A glycine just past the end of a helix, close to two consecutive glutamates, marked the middle of the site on the target, a Na+-translocating membrane potential-generating system MpsC domain-containing protein from Cyanobacteriota. The binder was a nanobody (VHH).

Target sequence: MEIPKPTKGQLERNLSQRIQGLYRSYLESQPAEVACQIFDNKIAIVLDNFMTRPVQLLAEQGKRELAQQVRFNLNKALEPQLKALIEEVVGVPVIDWLSDAKLESGHIGTIAILAATPELGQEASTTAVKSEKAIADGDE

Starting nanobody: QVQLVESGGALVQPGGSLRLSCAASGFTISGKYMRWYRQAPGKEREWVAGMSSDRLVTSYEDSVKGRFTISRDDARNTVYLQMNSLKPEDTAVYYCNVAKLGDYWGQGTQVTVSS

The two are predicted to dock like this:
Amino acid sequence: MEIPKPTKGQLERNLSQRIQGLYRSYLESQPAEVACQIFDNKIAIVLDNFMTRPVQLLAEQGKRELAQQVRFNLNKALEPQLKALIEEVVGVPVIDWLSDAKLESGHIGTIAILAATPELGQEASTTAVKSEKAIADGDE
Amino acid sequence: QVQLVESGGALVQPGGSLRLSCAASGFTISGKYMRWYRQAPGKEREWVAGMSSDRLVTSYEDSVKGRFTISRDDARNTVYLQMNSLKPEDTAVYYCNVAKLGDYWGQGTQVTVSS
Repeated sequence: MEIPKPTKGQLERNLSQRIQGLYRSYLESQPAEVACQIFDNKIAIVLDNFMTRPVQLLAEQGKRELAQQVRFNLNKALEPQLKALIEEVVGVPVIDWLSDAKLESGHIGTIAILAATPELGQEASTTAVKSEKAIADGDE
Repeated sequence: QVQLVESGGALVQPGGSLRLSCAASGFTISGKYMRWYRQAPGKEREWVAGMSSDRLVTSYEDSVKGRFTISRDDARNTVYLQMNSLKPEDTAVYYCNVAKLGDYWGQGTQVTVSS
């Protein structure tokens, strides 16, 4: 049986969800938002407002510089797992990793460069013909 | 013991086809990112093809795209590489690899494309 290839958007949403899950699993905390965009052989990843409870507590205590250091180092420590996760999801090795963080804003921006462009399906069609019977609205 | 055994390499003429197999033991390939690499004499090992852990995405190095196809049979714990329209530049030892077991490489299988 053929397994349909994901569209670009489906793969991007899958990455965002899996990255959220990675942070929950390893740090019991997650970014407020993870945005992923695949273009050519690259993936742009932006994490918004990522805080763990210890980091948040330090920030609330006015220890902003320490909180920022802890947050940055925790994120760096997860990079190998994040690269591996990306490779598992897109099926292509990550051959370069360009990342920076704005400690005061809580943003972390990354460009992952891939060894090739992932093969993607065309956008999942919502115009799938109500073929004959398949109108079985199996939606939901 | 974790083991990856490649087979199917041969001497073929340009334009020919080969199908490589990679039998895995000691772990299951289900749910894993499976990939093929190759290494020509005097060169670094280079990635050739990969299949995502959920099997939905396949990807290929540019020089083999359209000619090579990766597939897998989880029930047989085996990964395949179908190689068509082979060129002398494809001559190399071919290895399969599991991303999370990156230090495990088998003996590989020699593919030689020559007149």

Every structure was predicted and every effect came from comparing computed interfaces, so nothing was measured. Numbering ran sequentially along each chain, not by an antibody scheme. Each trial altered the parent, the best nanobody up to that point.

At the start, CDR1 residue Y33 lay against target E87, E88, G91 and V92, while binder R35 and K100 formed salt bridges with target E87 and E88, respectively. CDR2 stretched from target E88 to E119, and framework W47 covered target V92, P93, A115 and A116.

Trial 1. Looking at M51->L with S59->A, the predicted binding verdict was favorable. Both CDR2 positions kept their contacts: residue 51 grazed target G91, and residue 59 rested on target V92. Alanine may have suited that nonpolar valine better than a hydroxyl did, but the trial did not separate the two substitutions. Both were carried forward.

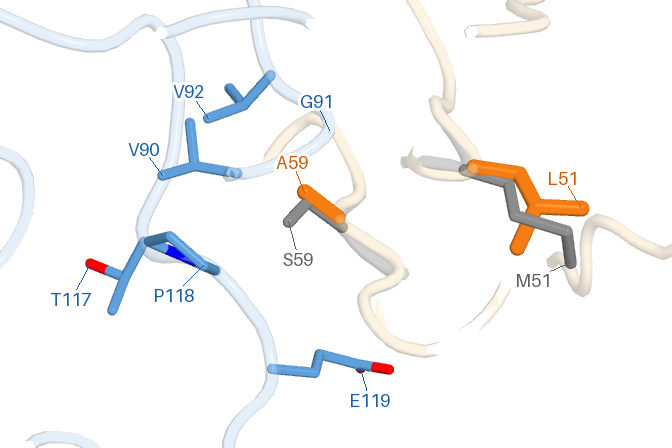
S59->A and M51->L near target G91, V92 and P118, with old side chains gray, new ones orange and target residues blue. Throughout, dashed lines are the polar contacts of just the one model drawn; the discussion ignores those that don't recur across predictions.

Trial 2. I'd call V57->F with T58->R a heavy loser for predicted binding. In the parent's CDR2, V57 nestled among target P6, L11, V90 and P118, and T58 hydrogen-bonded to target E119, including backbone to backbone. The variant could not be placed reliably. Phenylalanine may have crowded the hydrophobic patch, or arginine may have upset the neighboring hydrogen bonds. The parent stayed.

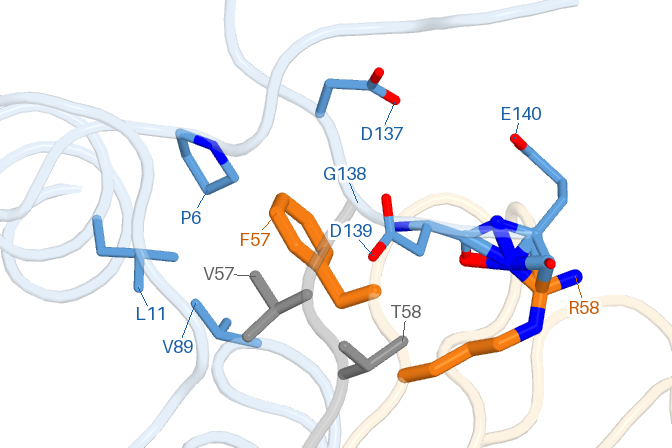
V57->F and T58->R, shown with target P6, L11, V89 and D137 through E140.

Trial 3. With V57->I applied, predicted binding to the target was reduced. Isoleucine met the same target residues as valine: P6, L11, V90 and P118. Its extra carbon brought no new partner, and the contacts did not explain the decline. The parent kept V57.

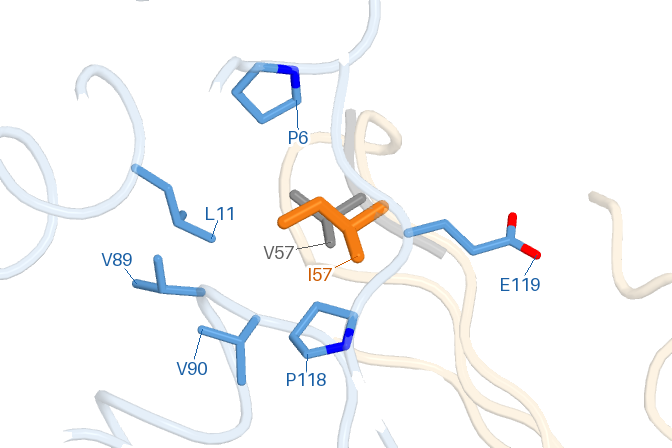
V57->I among target P6, L11, V90 and P118.

Trial 4. Entry for the R55->G plus V57->I variant. Computed verdict: improved binder. In CDR2, R55 had only brushed target I3, and glycine made no lasting contact. I57 occupied the same hydrophobic patch as before, while binder Y33 lost a hydrogen bond to the backbone of target G91. Since V57->I alone had done worse, the gain pointed to R55->G, perhaps because glycine let the loop turn more easily. Both substitutions entered the parent.

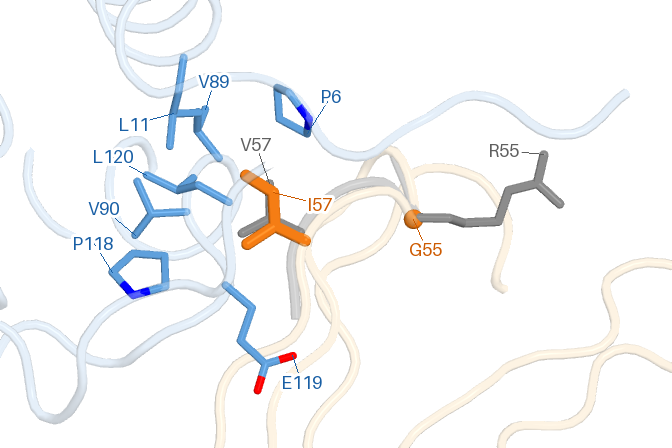
V57->I and R55->G, shown with target P6, L11, V90 and P118.

Trial 5. Checked S53->D with A99->P in silico; it looked like a binder upgrade. In CDR2, aspartate kept serine's packing and backbone-to-backbone hydrogen bond with target E88, gave up a further hydrogen bond to that backbone, and gained a salt bridge with target R18. The new charge pair plausibly outweighed the repulsion from E88. Binder Y33 also lost a hydrogen bond to the backbone of target V92. CDR3 residue 99 had no stable contact in either form, though proline could have helped by stiffening its loop. Both were kept.

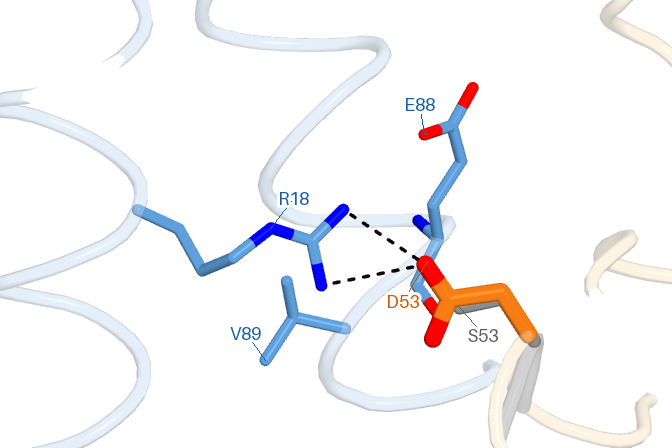
S53->D beside target R18, E88 and V89.

Trial 6. What Y33->V with L51->M did to modelled binding was weaken it. The CDR1 tyrosine had spanned target E87, E88 and G91, whereas the short, nonpolar valine reached only E88. Binder residue 51 skimmed target G91 either way. Lost coverage of the helix end was a possible cause, but the return to methionine could also have contributed. Neither was retained.

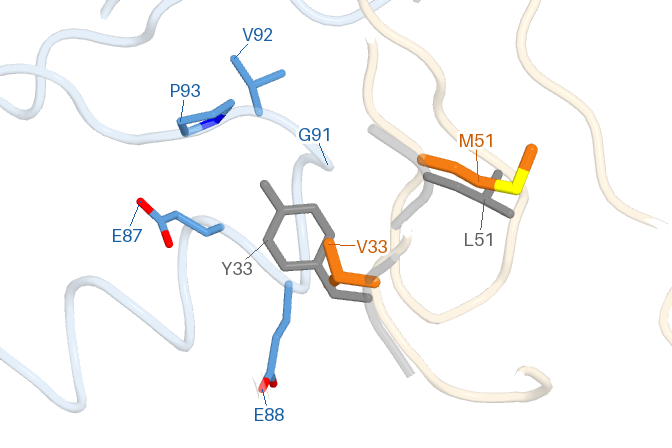
Y33->V and L51->M near target E87, E88 and G91.

Trial 7. Looking at Y33->F with A59->W, the predicted binding verdict was strongly unfavorable. No dependable complex emerged to compare with the parent, where Y33 lay on target E87, E88 and G91, and A59 on target V92. I suspected that tryptophan was too large for a space filled by a methyl group, although losing the tyrosine hydroxyl might also have mattered. The parent was unchanged.

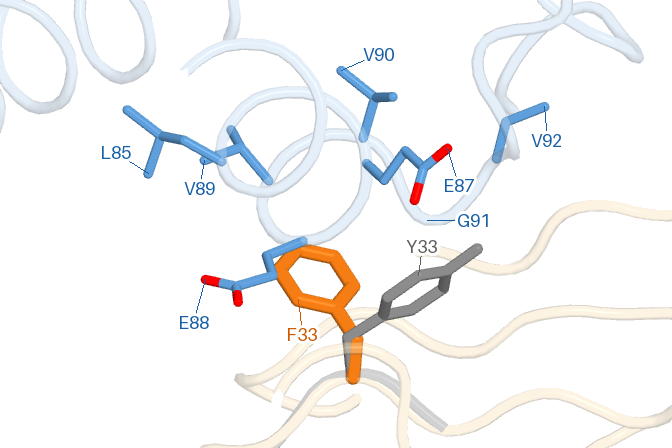
Y33->F laid onto the parent's pose, near target E87, E88 and G91.

Trial 8. I'd call Y33->Q a winner for predicted binding. Glutamine stayed against target E87 and E88 but let go of G91, and nearby binder R35 gained packing against target P93. A flexible, polar side chain may have suited the two glutamates better than a bulky phenol, while giving the arginine room to settle. Q33 joined the parent.

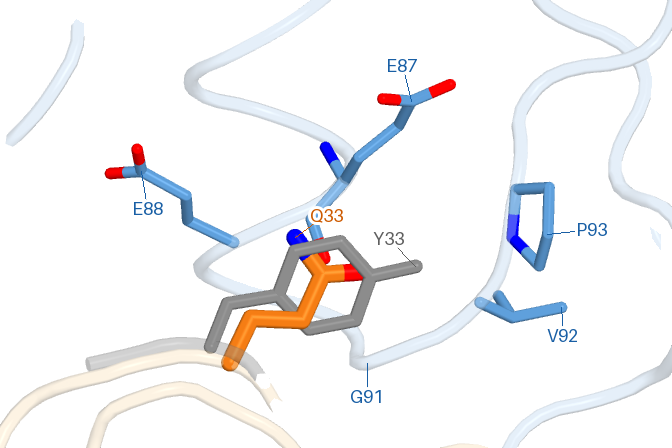
Y33->Q beside target E87, E88, G91 and P93.

Trial 9. With S52->P and A59->L applied, predicted binding was sharply reduced. In CDR2, S52 had lightly skirted target E88 through G91, and A59 had sat against target V92. The variant's placement was too uncertain to assign contacts. Proline could have distorted the backbone next to binder D53, and leucine could have held the surfaces apart. Both were dropped.

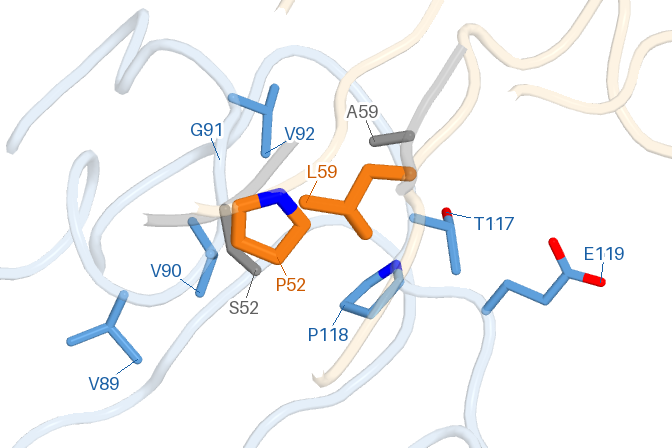
A59->L and S52->P, shown with target V89 through V92 and T117 through E119.

Trial 10. Entry for the G50->D plus L56->G variant. Computed verdict: severely impaired binder. The parent's CDR2 brought G50 just within reach of target G91 and laid L56 against target I3; the variant found no trustworthy pose. Aspartate may have forced a charge into a tight gap, while glycine removed the side chain that had met I3. Either could have been responsible, and the parent stood.

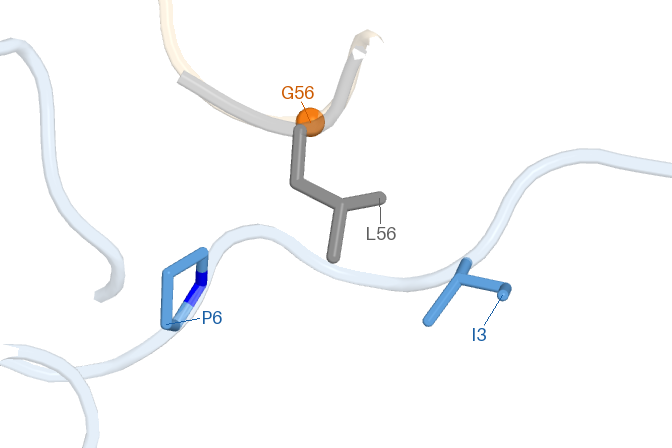
L56->G laid onto the parent's pose, near target I3 and P6.

Trial 11. Checked R35->Y with I57->Y in silico; it looked like a binder downgrade. In CDR1, Y35 lay against target V92 and P93 but could not replace arginine's salt bridge with target E87. In CDR2, Y57 kept target P6 and L11 and exchanged V90 and P118 for L120, suggesting that the ring did not fit where isoleucine had. Elsewhere, binder Q33 traded packing against target E87 for a hydrogen bond to its backbone, binder L56 left target I3, and binder T58 lost a hydrogen bond to target K5. Neither tyrosine was kept.

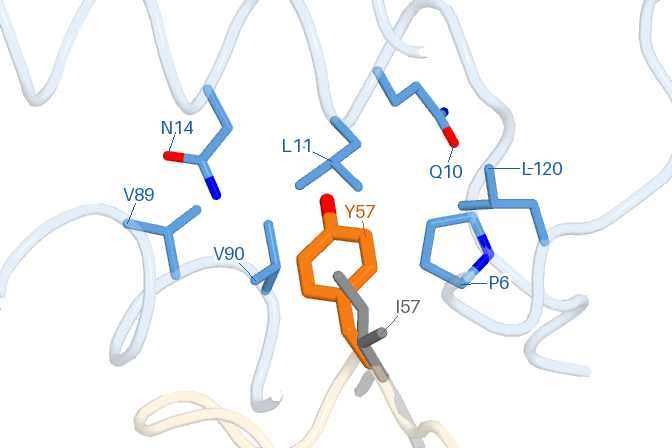
I57->Y among target P6, L11, V90 and L120.

Trial 12. What Q33->H did to modelled binding was leave it about as it was. Histidine touched target E87 and E88, as glutamine had, and also reached G91. The added contact brought no clear benefit, consistent with a medium-sized polar residue being sufficient at this CDR1 position. Q33 remained.

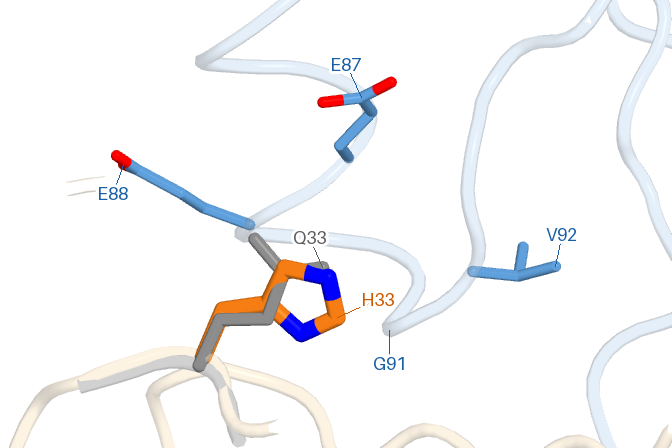
Q33->H beside target E87, E88, G91 and V92.

Trial 13. Looking at L51->F with A59->S, the predicted binding verdict was unfavorable. Despite its size, F51 only grazed target G91, as leucine had. S59 replaced alanine's packing against target V92 with glancing contacts along V90 to V92 and T117 to E119. Binder W47 also lost target V92, and binder T58 lost its hydrogen bond to target K5. This part of the interface seemed to have loosened, through either substitution or both. The parent was retained.

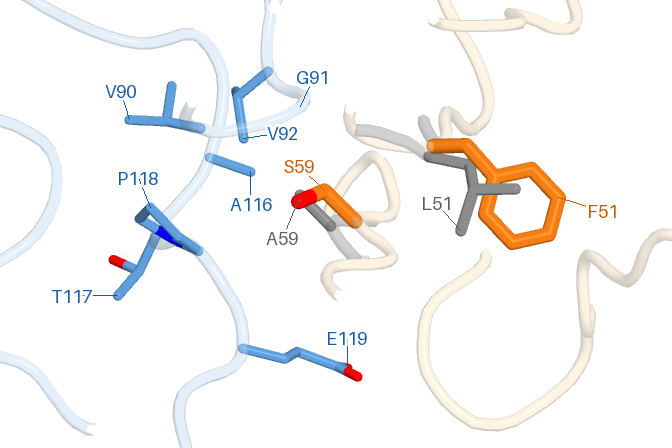
A59->S and L51->F near target G91, V92, T117 and E119.

Trial 14. I'd call S52->Y with K100->R a loser for predicted binding, by a wide margin. In the parent, S52 lay lightly along target E88 through G91, and K100 in CDR3 by then scarcely reached target E88. The variant gave no reliable arrangement. Because arginine preserved the charge, crowding by tyrosine at the helix end seemed the likelier cause, though it was not tested alone. Neither was adopted.

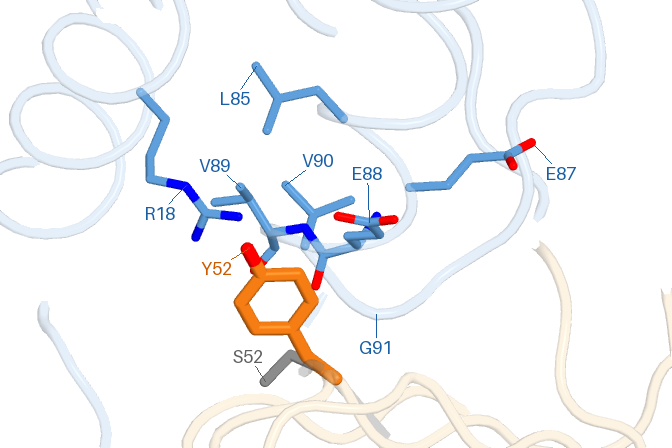
S52->Y laid onto the parent's pose, near target R18 and E87 through G91.

Trial 15. With R35->D and G50->N applied, predicted binding was greatly reduced. Binder R35 had paired with target E87 and leaned on P93, while binder G50 had just touched target G91. No convincing pose remained. Aspartate would have faced E87 with a like charge, and asparagine may have lacked room where glycine had fitted. The parent stayed as it was.

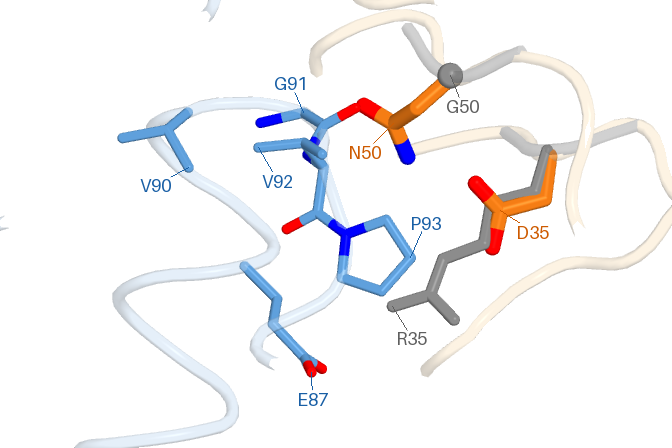
R35->D and G50->N laid onto the parent's pose, near target E87, G91 and P93.

The best design overall came from trial 8 and carried Y33->Q, M51->L, S53->D, R55->G, V57->I, S59->A and A99->P. It was predicted to bind far better than the starting nanobody, with a confidently modelled interface.

Final nanobody: QVQLVESGGALVQPGGSLRLSCAASGFTISGKQMRWYRQAPGKEREWVAGLSDDGLITAYEDSVKGRFTISRDDARNTVYLQMNSLKPEDTAVYYCNVPKLGDYWGQGTQVTVSS

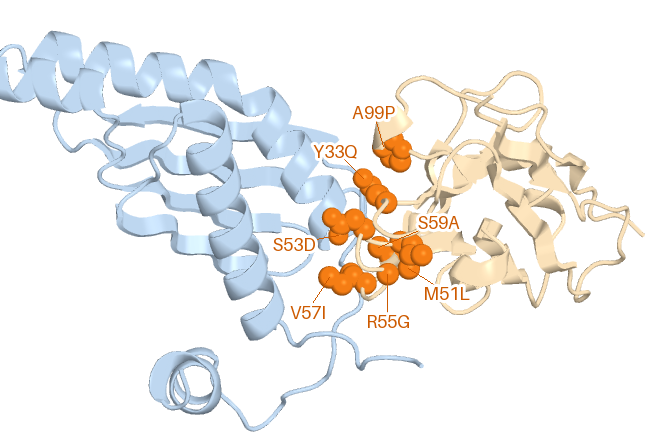
The final complex, with the target pale blue, the binder pale orange and side chains that differ from the start as orange spheres.

Taken together, the predictions favored a binder that met the target's charged residues with polar partners: arginine at 35 for target E87, glutamine or histidine at 33 against target E87 and E88, and aspartate at 53, which arrived with proline at 99, for target R18. On the nonpolar side, they favored W47 over target V92 and P93, L56 against target I3, valine or isoleucine at 57 among target P6, L11, V90 and P118, and a small alanine at 59, introduced with leucine at 51, against target V92. Binder T58 hydrogen-bonded to target K5 and E119, framework Y60 lay against that same glutamate, and glycine was preferred to arginine at binder position 55.

The predictions argued against aromatics at binder position 57, bulky residues at 59, proline or tyrosine at 52, a side chain at 50, and loss of the positive charge at 35. Each of those warnings came from paired substitutions, so each remained an inference, but together they suggested keeping CDR2 compact where it approached target G91 and V92.